A lone phenylalanine sits among the strand residues of this site, which also takes in valines, lysines and a short loop bearing a leucine. The target is a bacterial T9SS C-terminal target domain-containing protein, possibly a single domain of it, and the binder is a nanobody.

Target sequence: MLSVKPISENIPNEFQLYQNYPNPFNPSTEIKFSIPNDVHVNIRIYNLTGEEVLTLLDEDKTTGYYSIIFEGSNFASGVYFYKLEAGSFSDVKKMVLIK

Starting nanobody: QVQLVESGGGLVQAGGSLRLSCAASGFTSEPLLSAWYRQAPGKEREWVAAIIVDEGKIKYADSVKGRFTISRDNAKNTVYLQMNSLKPEDTAVYYCYVLSDNDYWGQGTQVTVSA

The predicted pose of the binder on its target:
């Protein structure tokens, strides 16, 4: 195991939205994403009709790897989607809340 | 580029039927959710029906249950809304909605139900 990492190994090369973990979840899950350059980021939660029910994150981020917790306690069990928007990048993943 | 093209709208008498289609093209990611919304003059856009693509799970608004059927042809990447027993209150612009790598809306198709 290396005792020191090169600085480039701590800088993401691309925008990425990761699958949440745990999934299914009860009642909390971790959403990870990567930002390769400074940009305004938002993460929105959608229900099974495709309607936005929460803006989880909406702020400027510098380059890096990030994690945010979605707390599902006030939401009904079921299917949800989360969308990352960062500049021209967007991606959506499905997550399942089972209480 | 992503495009959603609705068709099948028109004028129909109360009690009649129409079938709406939404052809999707230009997607690089598989759709996660397809839905229909509608907007009547002077009202807010409202959800009508949805299908979660990988599970085939379907939901309807109470106002259309038993009259409307959503379906999807995966091979054609096309979603349908079969509308039966139409009522004047179903008059609206109907919008196709797809959630994939982003949320996408069609341009809408007019449905007019005359008494």
């Amino acid at each position: 195991m290396l005792s020191v990492k090169p600085i480039s190994e701590n800088i993401p090369n691309e925008f990425q939205l990761y699958q949440n973990y745990p999934n299914p979840f009860n009642p909390s899950t971790e959403i990870k994403f990567s930002i390769p350059n400074d940009v305004h980021v938002n993460i929105r939660i959608y229900n099974l009709t495709g309607e936005e029910v929460l803006t989880l994150l909406d702020e400027d981020k510098t380059t890096g790897y990030y994690s945010i917790i979605f707390e599902g306690s006030n939401f009904a069990s079921g299917v949800y989607f989360y969308k990352l928007e960062a500049g021209s990048f967007s991606d959506v993943k499905k997550m399942v809340l089972i209480k | 580029q992503v495009q959603l093209v609705e068709s099948g709208g028109g004028l129909v008498q109360a009690g009649g039927s129409l079938r709406l289609s939404c052809a999707a093209s230009g997607f690089t990611s598989e759709p996660l959710l397809s839905a229909w919304y509608r907007q009547a003059p002077g009202k807010e856009r409202e959800w009508v029906a949805a299908i979660i693509v990988d599970e085939g799970k379907i939901k309807y608004a109470d106002s259309v249950k038993g009259r409307f059927t959503i379906s999807r042809d995966n091979a054609k990447n096309t979603v349908y809304l079969q509308m039966n027993s139409l009522k004047p209150e179903d008059t609206a612009v109907y919008y196709c909605y797809v959630l994939s790598d982003n949320d996408y809306w069609g341009q809408g198709t007019q449905v007019t139900v005359s008494a």

All structures and outcomes here come from computation, not from experiment. Numbering runs sequentially along each chain and follows no antibody scheme. Each step is made on, and compared with, the incumbent, the best design so far.

## Step 1: E55M

With E55M in place in CDR2, predicted binding is stronger than for the incumbent. The binder's Glu55 forms a salt bridge with target Lys94, whereas Met55 rests against target Val79. Binder Asp54 already pairs with that lysine, so a nonpolar contact may be worth more than a second acid. The swap carries forward.

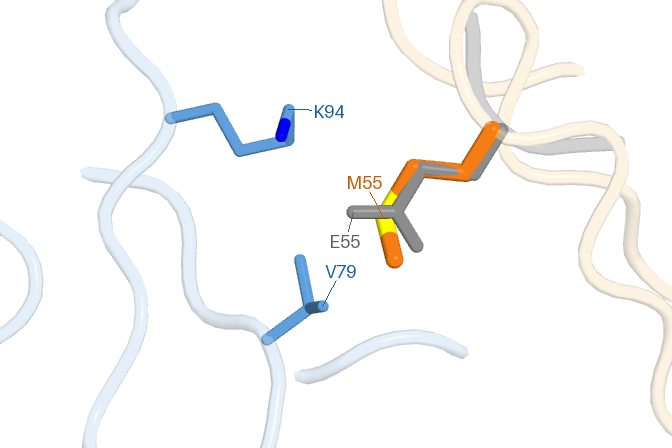
E55M beside target Val79 and Lys94, with the old side chain in gray, the new one in orange and the target's residues in blue. Throughout, dashed lines are the polar contacts of just the one model drawn; only those that persist from model to model count as bonds in the text.

## Step 2: D54S

I'd call D54S, in CDR2, a heavy loser for predicted binding. Binder Asp54 pairs with target Lys94, and the serine variant cannot be placed reliably on the target. With binder Glu55 already gone, losing the remaining charge partner is a likely cause.

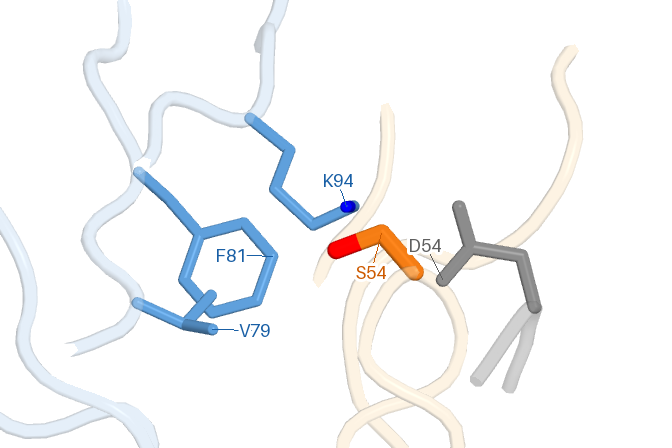
D54S overlaid on the incumbent's pose, with target Val79, Phe81 and Lys94.

## Step 3: I52L/S100L

With I52L/S100L, binding is expected to fall sharply. In the incumbent, Ile52 of CDR2 lies against target Val79, while Ser100 of CDR3 only grazes target Val92. The variant has no dependable binding geometry. Altered branching or added bulk could be responsible, and the two cannot be separated.

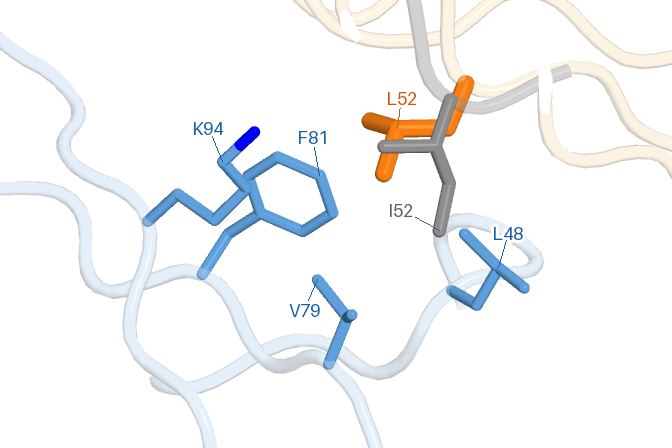
I52L with target Leu48, Val79, Phe81 and Lys94.

## Step 4: M55W

With M55W in place, modelled binding is weaker than for the incumbent. Binder Trp55 keeps methionine's contact with target Val79 and also reaches target Val96, so the contacts alone do not explain the loss. A flexible chain may fit here more easily than a rigid ring.

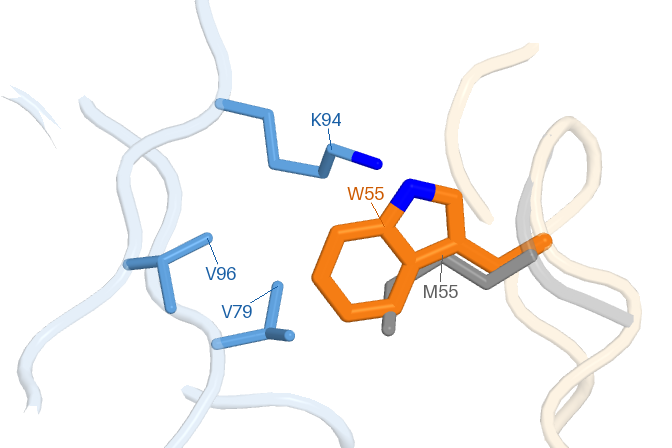
M55W with target Val79, Lys94 and Val96.

## Step 5: L33P

I'd call L33P, in CDR1, a loser by a wide margin for predicted binding. Binder Leu33 spans target Leu48 and Phe81, linking the loop and strand parts of the site. The proline variant finds no convincing placement, perhaps because proline has less reach and constrains the backbone.

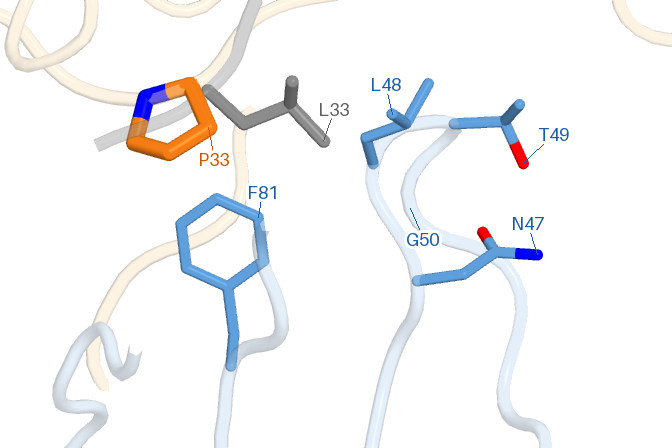
L33P overlaid on the incumbent's pose, with the target's Asn47 to Gly50 loop and Phe81.

## Step 6: L32D

Once L32D enters CDR1, binding is expected to drop steeply. Binder Leu32 nestles against target Phe81 and Val92, and with aspartate the complex becomes uncertain. Burying a carboxylate against these nonpolar side chains would probably be costly.

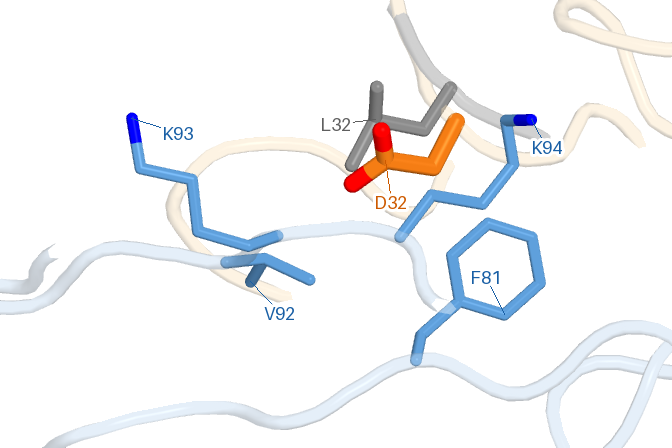
L32D overlaid on the incumbent's pose, with target Phe81, Val92, Lys93 and Lys94.

## Step 7: D103K

With D103K in place in CDR3, computed binding is stronger than for the incumbent. Binder Asp103 makes a salt bridge with target Lys83, while Lys103 only brushes target Tyr46 and Lys83. These contacts do not explain the gain, though they suggest that this bridge is dispensable. The swap joins E55M in the incumbent.

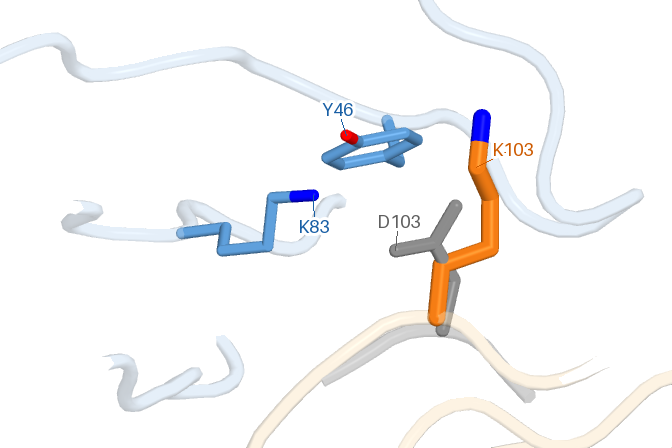
D103K with target Tyr46 and Lys83.

## Step 8: L32Y

I'd call L32Y a big loser for modelled binding. Binder Leu32 touches target Phe81, Val92 and Lys93, and the tyrosine variant yields no trustworthy complex. Since a small acid and a large aromatic both fare badly, this spot seems to need leucine's size as well as its nonpolar character.

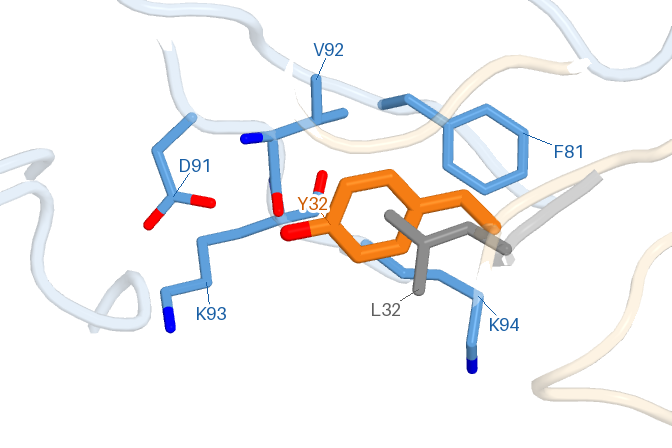
L32Y overlaid on the incumbent's pose, with target Phe81 and Asp91 to Lys94.

## Step 9: D54Y/D101N

For D54Y/D101N, binding is expected to decrease greatly. The incumbent's Asp54 pairs with target Lys94, and its Asp101, in CDR3, uses its backbone to hydrogen-bond with target Ser90 and Asp91. The variant's placement is unresolved. I suspect the lost charge pair, since asparagine could keep backbone bonds, but this step isolates neither swap.

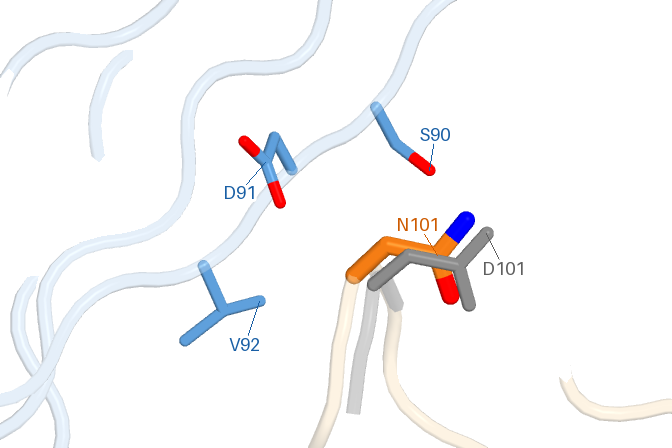
D101N overlaid on the incumbent's pose, with target Ser90, Asp91 and Val92.

## Step 10: D54A

With D54A in place, predicted binding is far weaker. Alanine cannot reproduce the salt bridge from binder Asp54 to target Lys94, and no reliable arrangement emerges. Alanine and serine are both small, so the missing carboxylate is a likelier explanation than crowding.

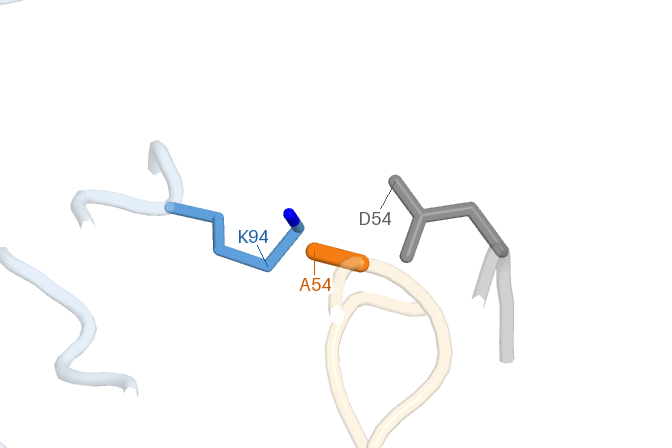
D54A overlaid on the incumbent's pose, with target Lys94.

## Step 11: A50Y/N102Q

I'd call A50Y/N102Q a severe loser for computed binding. Binder Ala50, in CDR2, lightly touches target Leu48 and Thr49. Binder Asn102, in CDR3, hydrogen-bonds to target Lys83 and Ser90 and sits against the latter. The variant does not settle convincingly. Tyrosine may crowd the target loop, glutamine may overshoot its partners, or both.

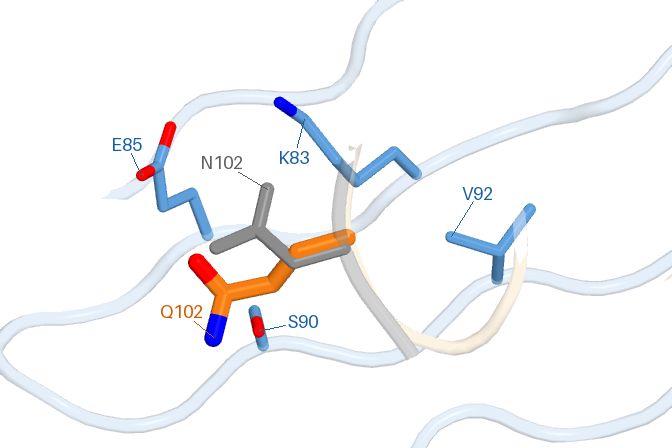
N102Q overlaid on the incumbent's pose, with target Lys83, Glu85, Ser90 and Val92.

## Step 12: M55F

Once M55F is made, binding is expected to fall far below the incumbent's. Binder Met55 leans on target Val79, while the phenylalanine variant's contacts cannot be assigned with confidence. Both aromatics trail methionine, and the smaller does worse, which points to shape or rigidity more than size.

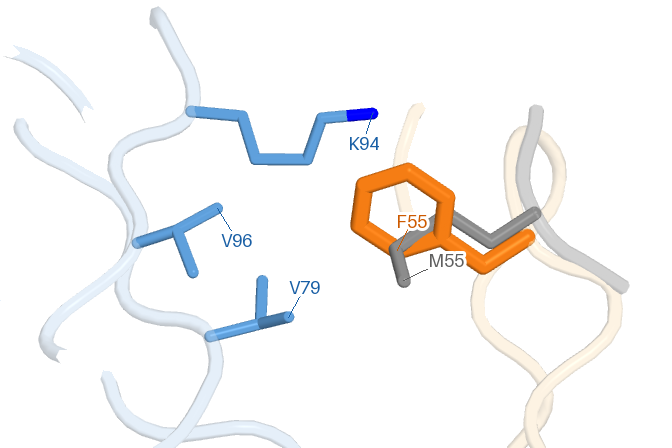
M55F with target Val79, Lys94 and Val96.

## Step 13: N102L

With N102L in place, modelled binding is much weaker. Leucine is close in size to the binder's Asn102, but its side chain cannot hydrogen-bond to target Lys83 or Ser90, and the variant lacks a credible bound position. Polarity appears to matter here.

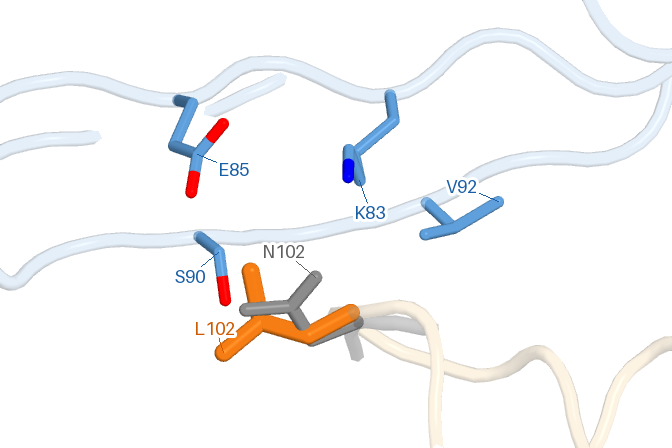
N102L overlaid on the incumbent's pose, with target Lys83, Glu85, Ser90 and Val92.

## Step 14: A50S/I58T

I'd call A50S/I58T, both in CDR2, a winner for predicted binding. Where binder Ala50 merely skims the target loop, Ser50 hydrogen-bonds to the backbone of target Leu48. Binder position 58 has no persistent target contact before or after. Elsewhere, the binder's framework Trp47 gains contact with target Leu48, and its Met55 leaves target Val79.

A small hydroxyl reaching a backbone partner is a plausible source of the gain, although neither swap is tested alone. Both carry forward.

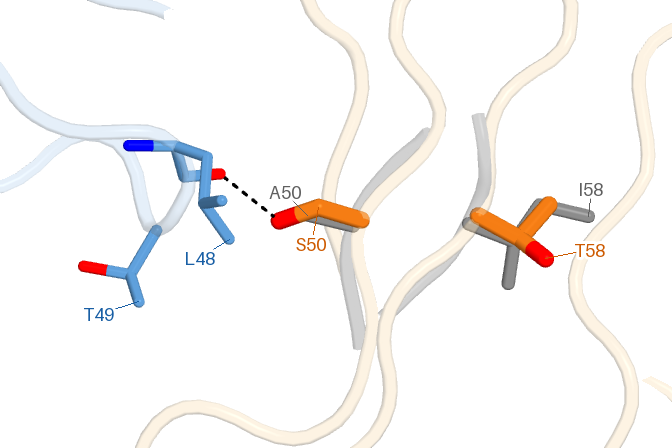
A50S/I58T with target Leu48 and Thr49.

## Step 15: D101L

With D101L, binding is expected to decrease sharply. The backbone of binder Asp101 bonds to target Ser90 and to the backbone of target Asp91. Leu101 instead lies against Asp91 and bonds through its backbone to target Lys83.

The change spreads. Binder Asn102 loses its hydrogen bonds to target Lys83 and Ser90, and binder Leu99 trades target Val92 for Tyr46. Binder Tyr37 gains a hydrogen bond to target Thr49 and binder Met55 meets target Lys94, but these apparently cannot offset the disturbance to CDR3.

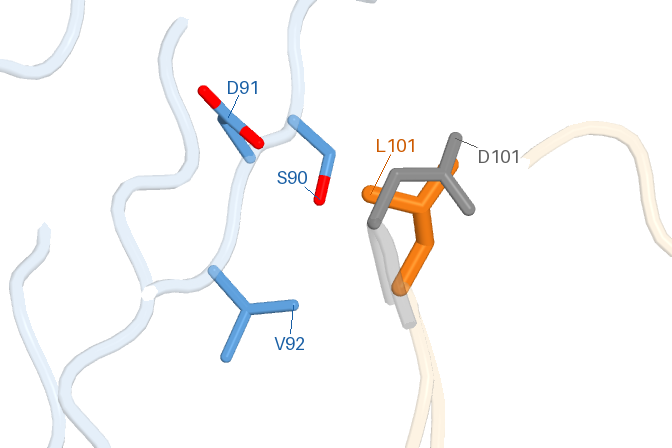
D101L with target Ser90, Asp91 and Val92.

## Step 16: K59Q

With K59Q in place in CDR2, predicted binding is about the same as for the incumbent. Lysine and glutamine both rest on target Leu48, though the variant's Trp47 loses touch with that leucine. The charge seems unimportant for this contact, and the incumbent keeps Lys59.

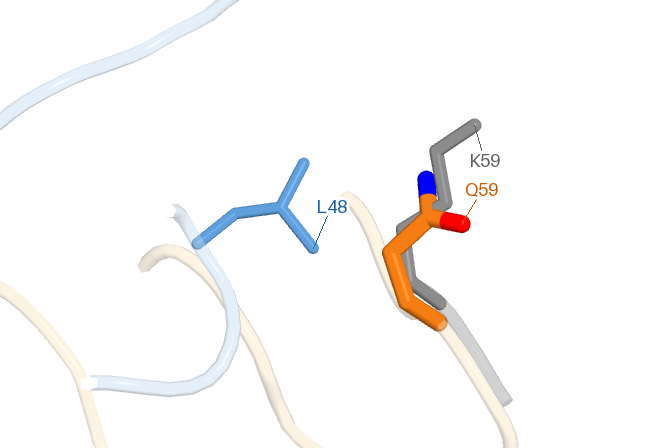
K59Q with target Leu48.

## Step 17: L33F/S100G

I'd call L33F/S100G a loser for modelled binding. Binder Phe33 retains leucine's contacts with target Leu48 and Phe81 and adds Thr49 and Gly50. Binder Gly100, like serine, hardly reaches target Val92. Target Leu48 gains binder Ile52 as a partner and loses Trp47. The ring may disturb packing around the loop, or glycine may loosen CDR3, but neither is isolated.

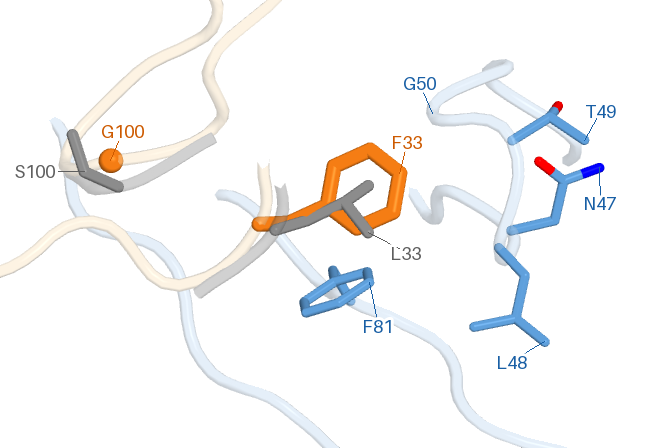
L33F/S100G with the target's Asn47 to Gly50 loop and Phe81.

## Step 18: D101N

With D101N alone, binding is expected to stay level with the incumbent's. Binder Asn101 preserves the backbone bonds to target Ser90 and Asp91 and adds a hydrogen bond to Ser90. Backbone pairing therefore seems to matter more than charge. This also points to D54Y as the trouble in step 9, although the background differs. The incumbent keeps Asp101.

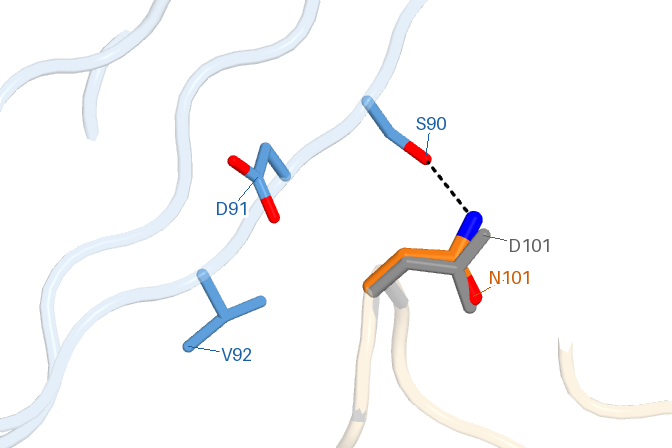
D101N with target Ser90, Asp91 and Val92.

## The final design

The best design is the incumbent from step 14, carrying A50S/E55M/I58T/D103K. It is predicted to bind far better than the starting nanobody, and its interface is modelled with confidence.

Final sequence: QVQLVESGGGLVQAGGSLRLSCAASGFTSEPLLSAWYRQAPGKEREWVASIIVDMGKTKYADSVKGRFTISRDNAKNTVYLQMNSLKPEDTAVYYCYVLSDNKYWGQGTQVTVSA

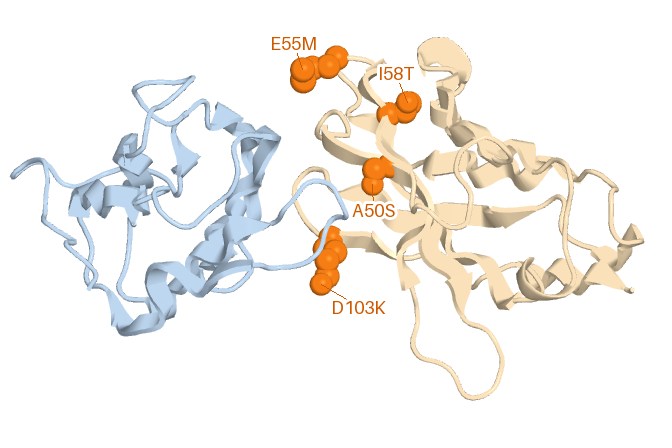
The whole final complex, with the target in pale blue, the binder in pale orange and side chains that differ from the start as orange spheres.

## What this target wants

The predictions favor medium-sized aliphatic side chains over the target's nonpolar patch. Binder Leu32, Leu33 and Leu99 gather on target Phe81 and between them cover Leu48 and Val92, while binder Ile52 meets target Val79. At the target loop, binder Tyr37, Ser50 and Tyr97 hydrogen-bond to the backbone, with Trp47 and Lys59 packed alongside. Binder positions 37, 47, 97 and 99 are never varied, so their roles rest on modelled contacts alone.

Along the strands, the predictions favor an acid at binder position 54 for target Lys94, asparagine at 102 for target Lys83 and Ser90, and aspartate or asparagine at 101 to preserve backbone pairing. Not every salt bridge earns its place, since methionine at binder position 55 and lysine at 103 both outdo the original acids.

In the binder, the predictions argue against aspartate or tyrosine at 32, proline at 33, losing the acid at 54, aromatics at 55, and leucine at 101 or 102. Tyrosine at 50, leucine at 52 and phenylalanine at 33 are also suspect, though each appears only alongside another swap.